# A helical minibinder against ExsA

We start with a 68-residue helical minibinder and its target, Exoenzyme S synthesis regulatory protein ExsA from Pseudomonadota.

The target: MDRLNALMERFEMDIEPAAPEAANLLILGDEVGQPCHVVLRGQPDGRCGDRVVFAARVSWGGIANPLMQALPAAVEMPLKDSPELVGLIAFLQAEIEGNHCGGPTVQRRLGEVLMVRLLRHQISRGSTEPGVLAGLSDLRVARALVAIHDRPGHGWTNADLAQEAGLSLSRFSELFAAAVGMTPMAYLRHWRLTVAHQDLVRGDRVEQVARRYGYGSSEGFSRAFRARFGVNPVAMRQPRAAA

The starting design: SLEEEIKEMIEELRELVAKMSEEQRARFAEEQQEAKEDLKEDMDPSDPEFIRLFLRMALAQARAILKH

Backbone model:
Amino acid sequence: MDRLNALMERFEMDIEPAAPEAANLLILGDEVGQPCHVVLRGQPDGRCGDRVVFAARVSWGGIANPLMQALPAAVEMPLKDSPELVGLIAFLQAEIEGNHCGGPTVQRRLGEVLMVRLLRHQISRGSTEPGVLAGLSDLRVARALVAIHDRPGHGWTNADLAQEAGLSLSRFSELFAAAVGMTPMAYLRHWRLTVAHQDLVRGDRVEQVARRYGYGSSEGFSRAFRARFGVNPVAMRQPRAAA
Amino acid sequence: SLEEEIKEMIEELRELVAKMSEEQRARFAEEQQEAKEDLKEDMDPSDPEFIRLFLRMALAQARAILKH
Repeated sequence: MDRLNALMERFEMDIEPAAPEAANLLILGDEVGQPCHVVLRGQPDGRCGDRVVFAARVSWGGIANPLMQALPAAVEMPLKDSPELVGLIAFLQAEIEGNHCGGPTVQRRLGEVLMVRLLRHQISRGSTEPGVLAGLSDLRVARALVAIHDRPGHGWTNADLAQEAGLSLSRFSELFAAAVGMTPMAYLRHWRLTVAHQDLVRGDRVEQVARRYGYGSSEGFSRAFRARFGVNPVAMRQPRAAA
Repeated sequence: SLEEEIKEMIEELRELVAKMSEEQRARFAEEQQEAKEDLKEDMDPSDPEFIRLFLRMALAQARAILKH
């Protein structure tokens, strides 16, 4: 089961160098300047600590990305057992400092690799705070989350999602709400609106998107969309690029 | 007992709601109504387990609202 795939595919990452106090991604060094820790925050907090070797601002879908919304104050990963990540970081630094052809693409790809490694680390450790990362850390809840992320247009019920988790309806509903902080159906509606937003930005028609995600009318969809995003869906739509 | 468990959850929920701002309470009330309607799609409201499950989910939602 790939717990991250749908989220990685849906959100495009940007990474840019930043002053340490404005950065949400920090690489900390030891006494000789060797990278020893990676720290990622949901938002910059003005703290940079000692021995910052590299600092960047990462944006990854912002408020729409459930992983960014669910981050604890900081995700921290020691590098002592990951020499390949030290090499990756050195490569990323050289690429950012150089002004090479294709640099932004290489920076984005390397940043994505680093981000996946941070998220895998955080998932394997578990979380004490409710959210998507806590849900993904419990294999039973993770099966339901993956089902929702992969197939948002499917006509999911609580019972269907409980079956995905291998649990009774009662146990599933309780466990999901405790881990994620949202009921299963509330999370499904939240995710449907998130991916609908992306579909509209790509140029899909409002009526098509509303049907895709189970709304009985474009007006009901528009109401839910406006409640979540503060704008009408038509305002997000861009003309489709020519095939 | 179920009755005692329900009474304890209602009291805890009351305490959590008392800590909420007016905006948080409005959001919570809307989420509670949606959760109730969703659960009715899967379970008979007259089932004694309905209120227990509803309250457990409500506590989780309330704690999440207060944390963020």

Every structure here is a prediction, and every outcome comes from scoring those predicted interfaces, not from measurement.

The binder meets ExsA mainly through its second and third helices. On helix 2, E34 and D38 form salt bridges with the target's R189, while D42 hydrogen bonds to N158 and the backbone of A159. Just beyond it, M43 rests on L169. Helix 3 lays L53, R56, M57 and A60 along the target's helical stretch from S170 to A177, then reaches its loops with Q61, A64 and K67.

A script chooses the mutations, and mutated positions always belong to the binder. We compare each mutant with the reference, the best design so far, beginning with the starting design.

## The interface and its surroundings

We begin with E to P at position 49 together with Q to N at position 61, and the mutant scores far below the reference. In the reference, E49 only grazes the target's S170, and Q61 lies against T183. The mutant has no reliable pose, so we cannot read its contacts. Proline could disturb helix 3, and the shorter asparagine could fall short of T183, but the pair does not let us separate these possibilities.

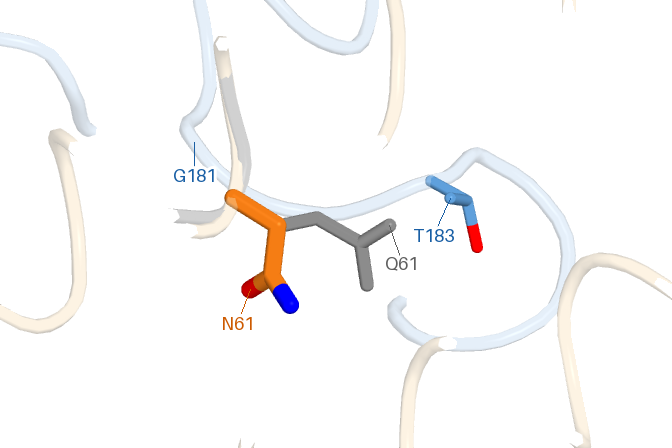
Q to N at position 61 near the target's G181 and T183, with the mutant overlaid on the reference pose, the old side chain gray, the new one orange and target residues blue. These views use one predicted model apiece and draw its polar contacts as dashes; the discussion ignores those that don't recur across predictions.

E to H at position 31 ranks lower. E31, on helix 2, has no stable contact with ExsA, yet with histidine there the binder's placement becomes uncertain. The contacts do not explain this result.

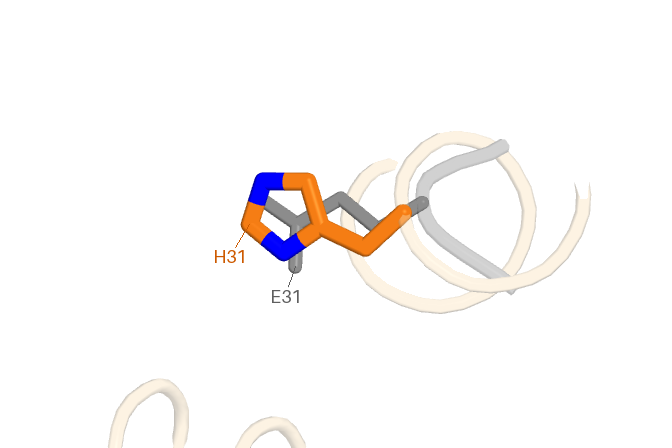
E to H at position 31, overlaid on the reference pose, with no target residue close enough to draw.

With S to G at position 1, the mutant scores about level with the reference. Neither residue engages the target from this end of the chain, so there is presumably little to disturb. We keep the serine.

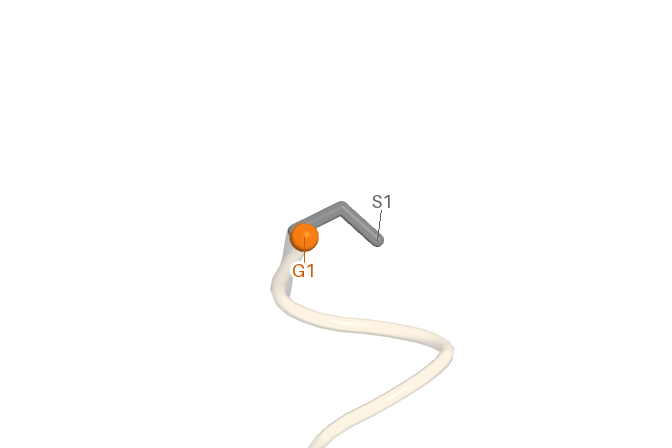
S to G at position 1, with no target residue close enough to draw.

Combining M to I at position 57 with H to Q at position 68 gives a predicted loss. M57 spans the target's S173, A177 and T183, whereas isoleucine touches only A177. Position 68 stays clear of ExsA with either residue. The whole binder also shifts: D38 leaves M185 and hydrogen bonds to T183, D42 loses the A159 backbone, and L53 comes off S170. The shorter reach at 57 is a plausible cause, though this mutant alone cannot establish it.

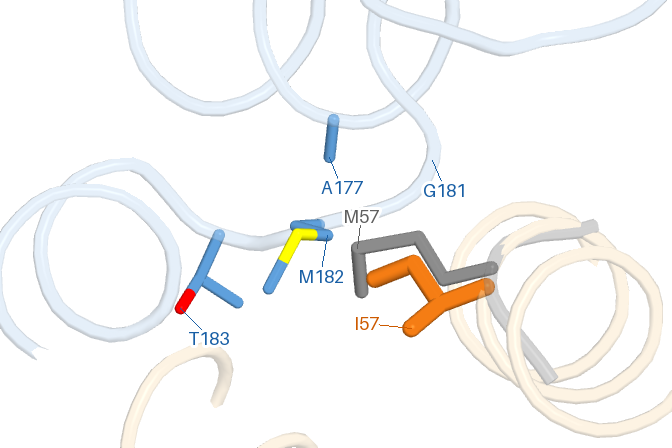
M to I at position 57 beside the target's A177, G181, M182 and T183, with the old binder overlaid on the new pose.

Next is D to T at position 38, which scores below the reference. The aspartate lies against the target's M185 and pairs its negative charge with R189. Threonine is neutral and cannot make that salt bridge, which may be why the mutant finds no dependable placement.

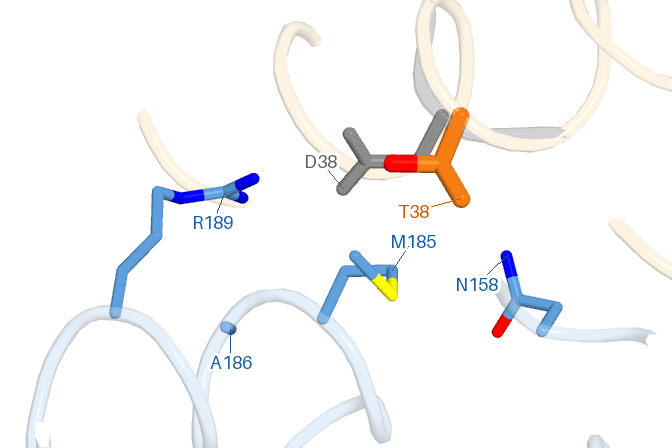
D to T at position 38, overlaid on the reference pose near the target's N158, M185, A186 and R189.

## Helix 3 and its neighbors

L to N at position 53 brings a large predicted loss. The leucine sits against S170, S173 and E174 of the target, and with asparagine the complex is no longer modelled with confidence. Notice that those target residues are polar. Even so, their carbon atoms offer a surface for a hydrophobic side chain, while an amide needs well-placed hydrogen bond partners to repay the cost of shedding water. Leucine probably suits this patch for that reason.

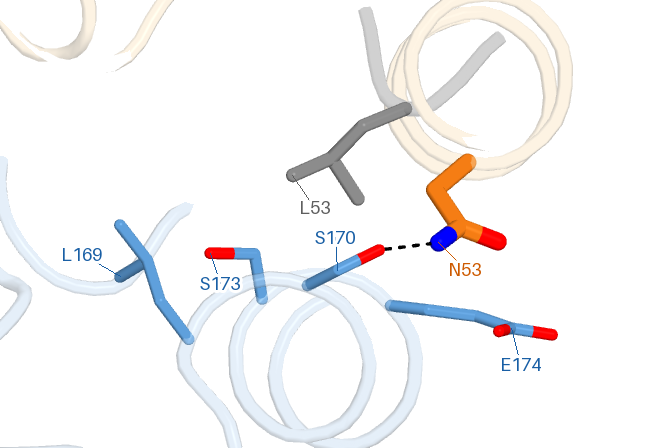
L to N at position 53 against the target's L169, S170, S173 and E174.

K to L at position 67 ranks higher. Both side chains rest on the target's P130, and the mutant comes out ahead even though D42 loses its hydrogen bond to the A159 backbone. A proline ring is nonpolar, so leucine may be a better companion for it than a flexible, charged lysine. We carry L67 forward in the new reference.

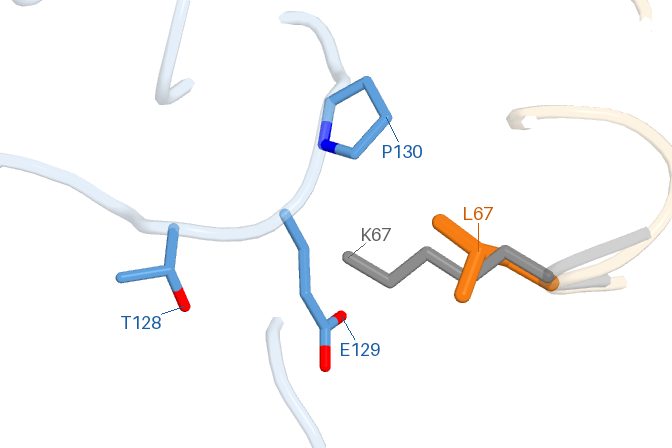
K to L at position 67 beside the target's T128, E129 and P130.

The mutant with M to Y at position 43 and L to D at position 53 ranks far lower. In the current reference, M43 only brushes the target's L169, while L53 still covers S170, S173 and E174. No convincing pose emerges for the mutant. Aspartate removes the hydrophobic surface and would put a negative charge next to E174. That fits what we saw with asparagine, although the bulky tyrosine may contribute too.

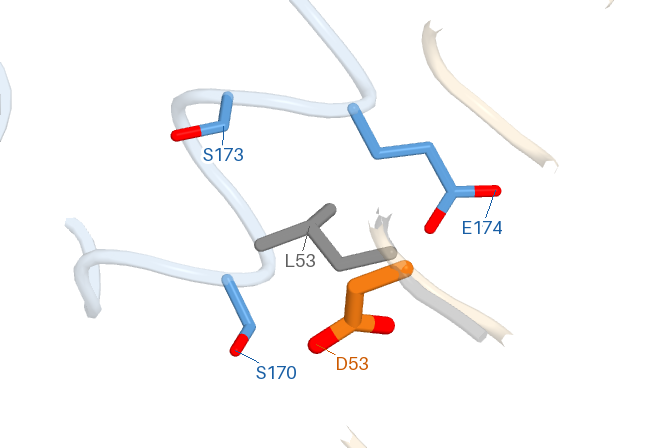
L to D at position 53, overlaid on the reference pose near the target's S170, S173 and E174.

For A to I at position 60, the result is a predicted loss. Alanine touches the target's A177, and isoleucine extends that contact to A178. D42 even gains hydrogen bonds to T157 and the backbones of N158 and A159. But M57 comes away from A177. One reading is that the larger side chain crowds out its neighbor, so added contacts need not mean a better fit.

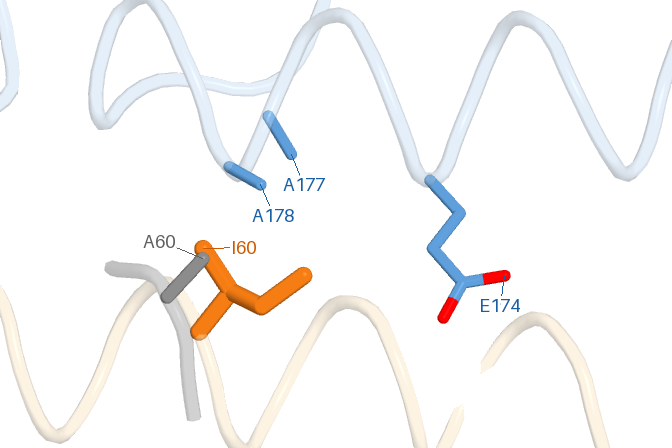
A to I at position 60 beside the target's E174, A177 and A178.

## The R189 side and the patch around A177

E to A at position 34, paired with E to A at position 49, scores far below the reference. E34 lies along the target's R189 and forms a salt bridge with it, while alanine hardly reaches the arginine. At 49, a faint contact with S170 disappears. The lost salt bridge is the more obvious suspect, but neither mutation is tested alone.

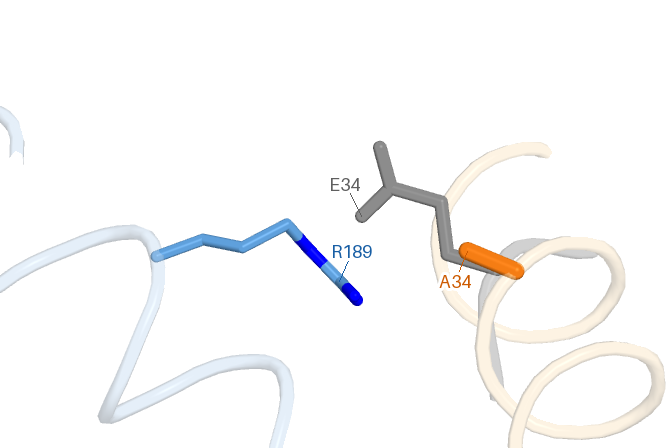
E to A at position 34 facing the target's R189.

Now M to I at position 57 appears by itself, and it ranks lower. Again isoleucine keeps A177 and gives up S173 and T183, and a new contact between the binder's L67 and the target's E129 does not make up the difference. So this mutation is enough for a predicted loss without any change at 68. Methionine's long, unbranched chain seems able to stretch from the target's helix to the adjoining loop in a way isoleucine cannot.

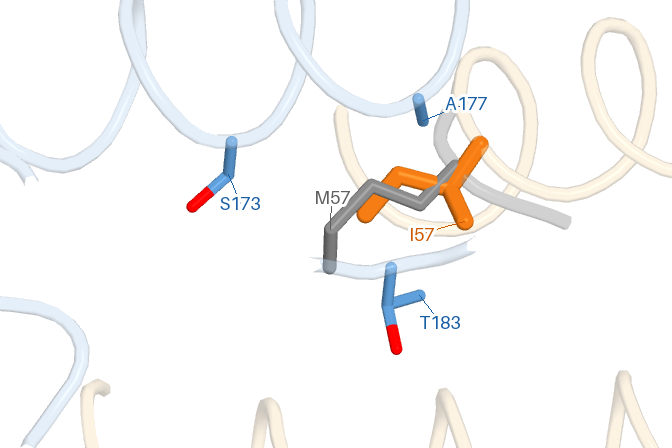
M to I at position 57 against the target's S173, A177 and T183.

M to V at position 57 produces a large predicted loss. Methionine's contacts with S173, A177 and T183 give way to a complex with no trustworthy pose. Valine branches close to the backbone, as isoleucine does, and is smaller still, which supports the idea that reach matters here.

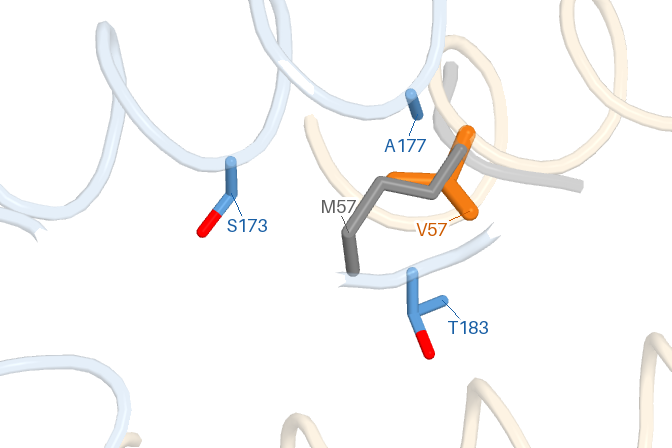
M to V at position 57 near the target's S173, A177 and T183.

With A to K at position 35, the mutant ranks far lower. A35, on helix 2, makes only glancing contact with the target's T183, and the lysine mutant cannot be placed reliably. There may be too little room for a long side chain, or the positive charge may be unwelcome beside the acidic residues that hold R189.

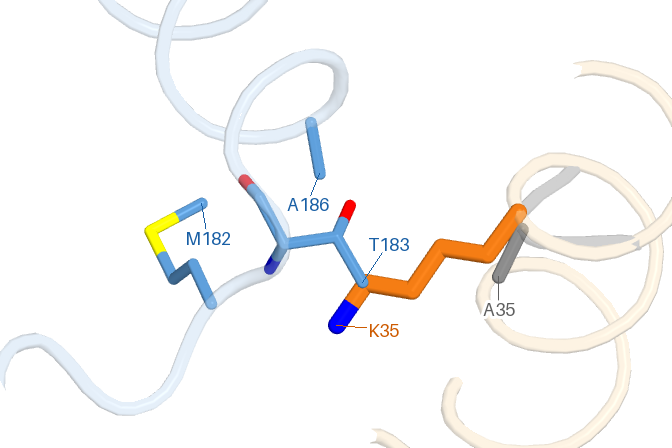
A to K at position 35, overlaid on the reference pose near the target's M182, T183 and A186.

E to D at position 49 leaves the ranking essentially unchanged. The shorter side chain loses the faint contact with the target's S170, and D42 regains its hydrogen bond to the A159 backbone. The S170 contact therefore looks dispensable. Since aspartate keeps the charge, however, we cannot clear proline or alanine of a part in the earlier losses. E49 stays.

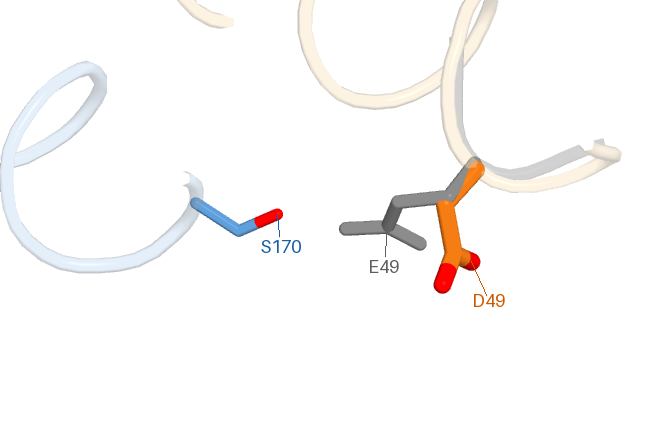
E to D at position 49 near the target's S170.

D to I at position 38 with A to Q at position 64 scores far below the reference. Before the change, D38 engages the target's M185 and R189, and A64 sits against G181. Afterwards the pose is uncertain. Isoleucine, like threonine, cannot pair with the arginine, and glutamine may be too large for a close approach to glycine. Either or both could be responsible.

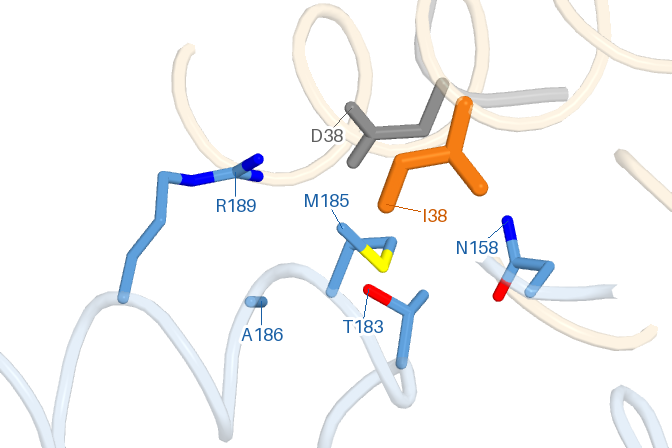
D to I at position 38, overlaid on the reference pose near the target's N158, T183, M185, A186 and R189.

M to L at position 57 is a large predicted loss. Leucine is hydrophobic and close to methionine in size, yet it yields no reliable pose in place of the contacts with S173, A177 and T183. Taken with isoleucine and valine, this suggests that the site selects for shape, with a slender, flexible chain fitting where shorter, branched ones do not.

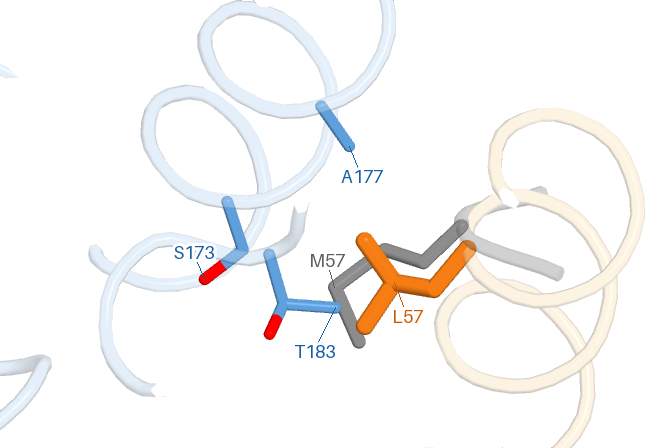
M to L at position 57 near the target's S173, A177 and T183.

## Around the turn between helices 2 and 3

F to H at position 54 scores above the reference. This position lies on helix 3, next to L53, but neither ring makes a lasting contact with ExsA. The contacts offer no explanation, and any effect on how the binder's own helices sit is conjecture. H54 joins L67 in the reference.

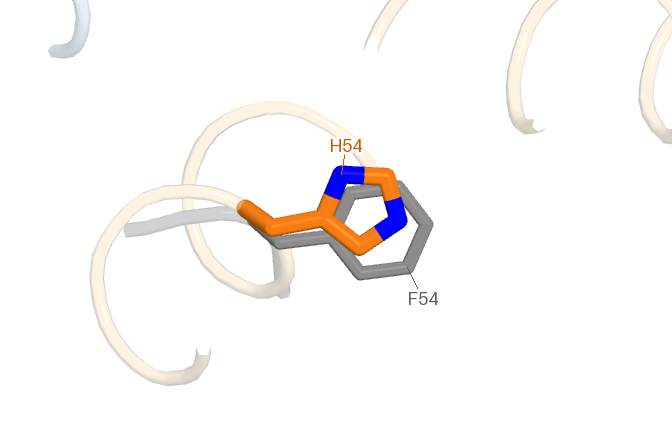
F to H at position 54, with no target residue close enough to draw.

D to S at position 42 together with S to E at position 46 gives a predicted gain. D42 hydrogen bonds to the target's N158 and rests against N158 and L169. Serine keeps that packing, extends it to A159, and hydrogen bonds to the backbones of N158 and A159. Elsewhere, the binder's Q61 picks up M182. Position 46, in the loop, stays off the target before and after. A small hydroxyl side chain may nestle more easily against the start of this target helix, but we cannot divide the credit between the mutations. Both are carried forward.

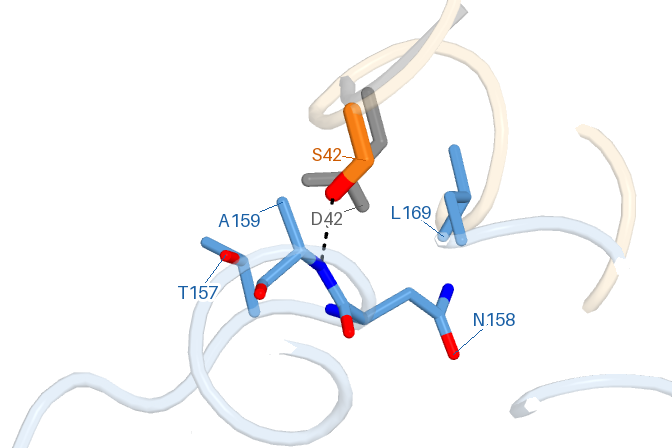
D to S at position 42 beside the target's T157, N158, A159 and L169.

## The whole interface

That mutant is the best design of the run. It differs from the start by S42, E46, H54 and L67, ranks far higher, and has a confidently predicted interface. Whether it binds in an experiment remains unknown.

The final design: SLEEEIKEMIEELRELVAKMSEEQRARFAEEQQEAKEDLKESMDPEDPEFIRLHLRMALAQARAILLH

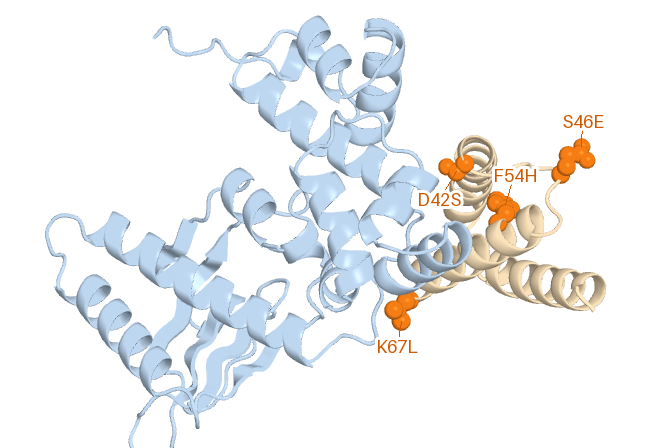
The whole final complex, with the target pale blue, the binder pale orange and the side chains that differ from the start shown as orange spheres.

So what does ExsA want from a binder? On helix 2, the predictions favor acidic side chains at 34 and 38 facing the target's R189, with direct evidence at 38 and support from a double mutant at 34. They favor alanine over lysine at 35, and a small hydrogen bonding residue at 42 against N158 and A159, with the caveat that S42 is only seen alongside E46. They also prefer glutamate to histidine at 31 and histidine to phenylalanine at 54, for reasons the contacts do not reveal.

On helix 3, the predictions favor leucine at 53 against the target's S170 and S173, methionine at 57 reaching across S173, A177 and T183, a small residue at 60 over A177, and leucine at 67 on P130. The best design also retains R56 paired with E174, Q61 on M182 and T183, and A64 by P130 and G181, though none of these is tested alone. The changes to avoid, by these predictions, are removing the negative charges near R189, making 53 polar, putting a branched side chain at 57, and placing lysine at 35 or isoleucine at 60, where alanine sits close to the target.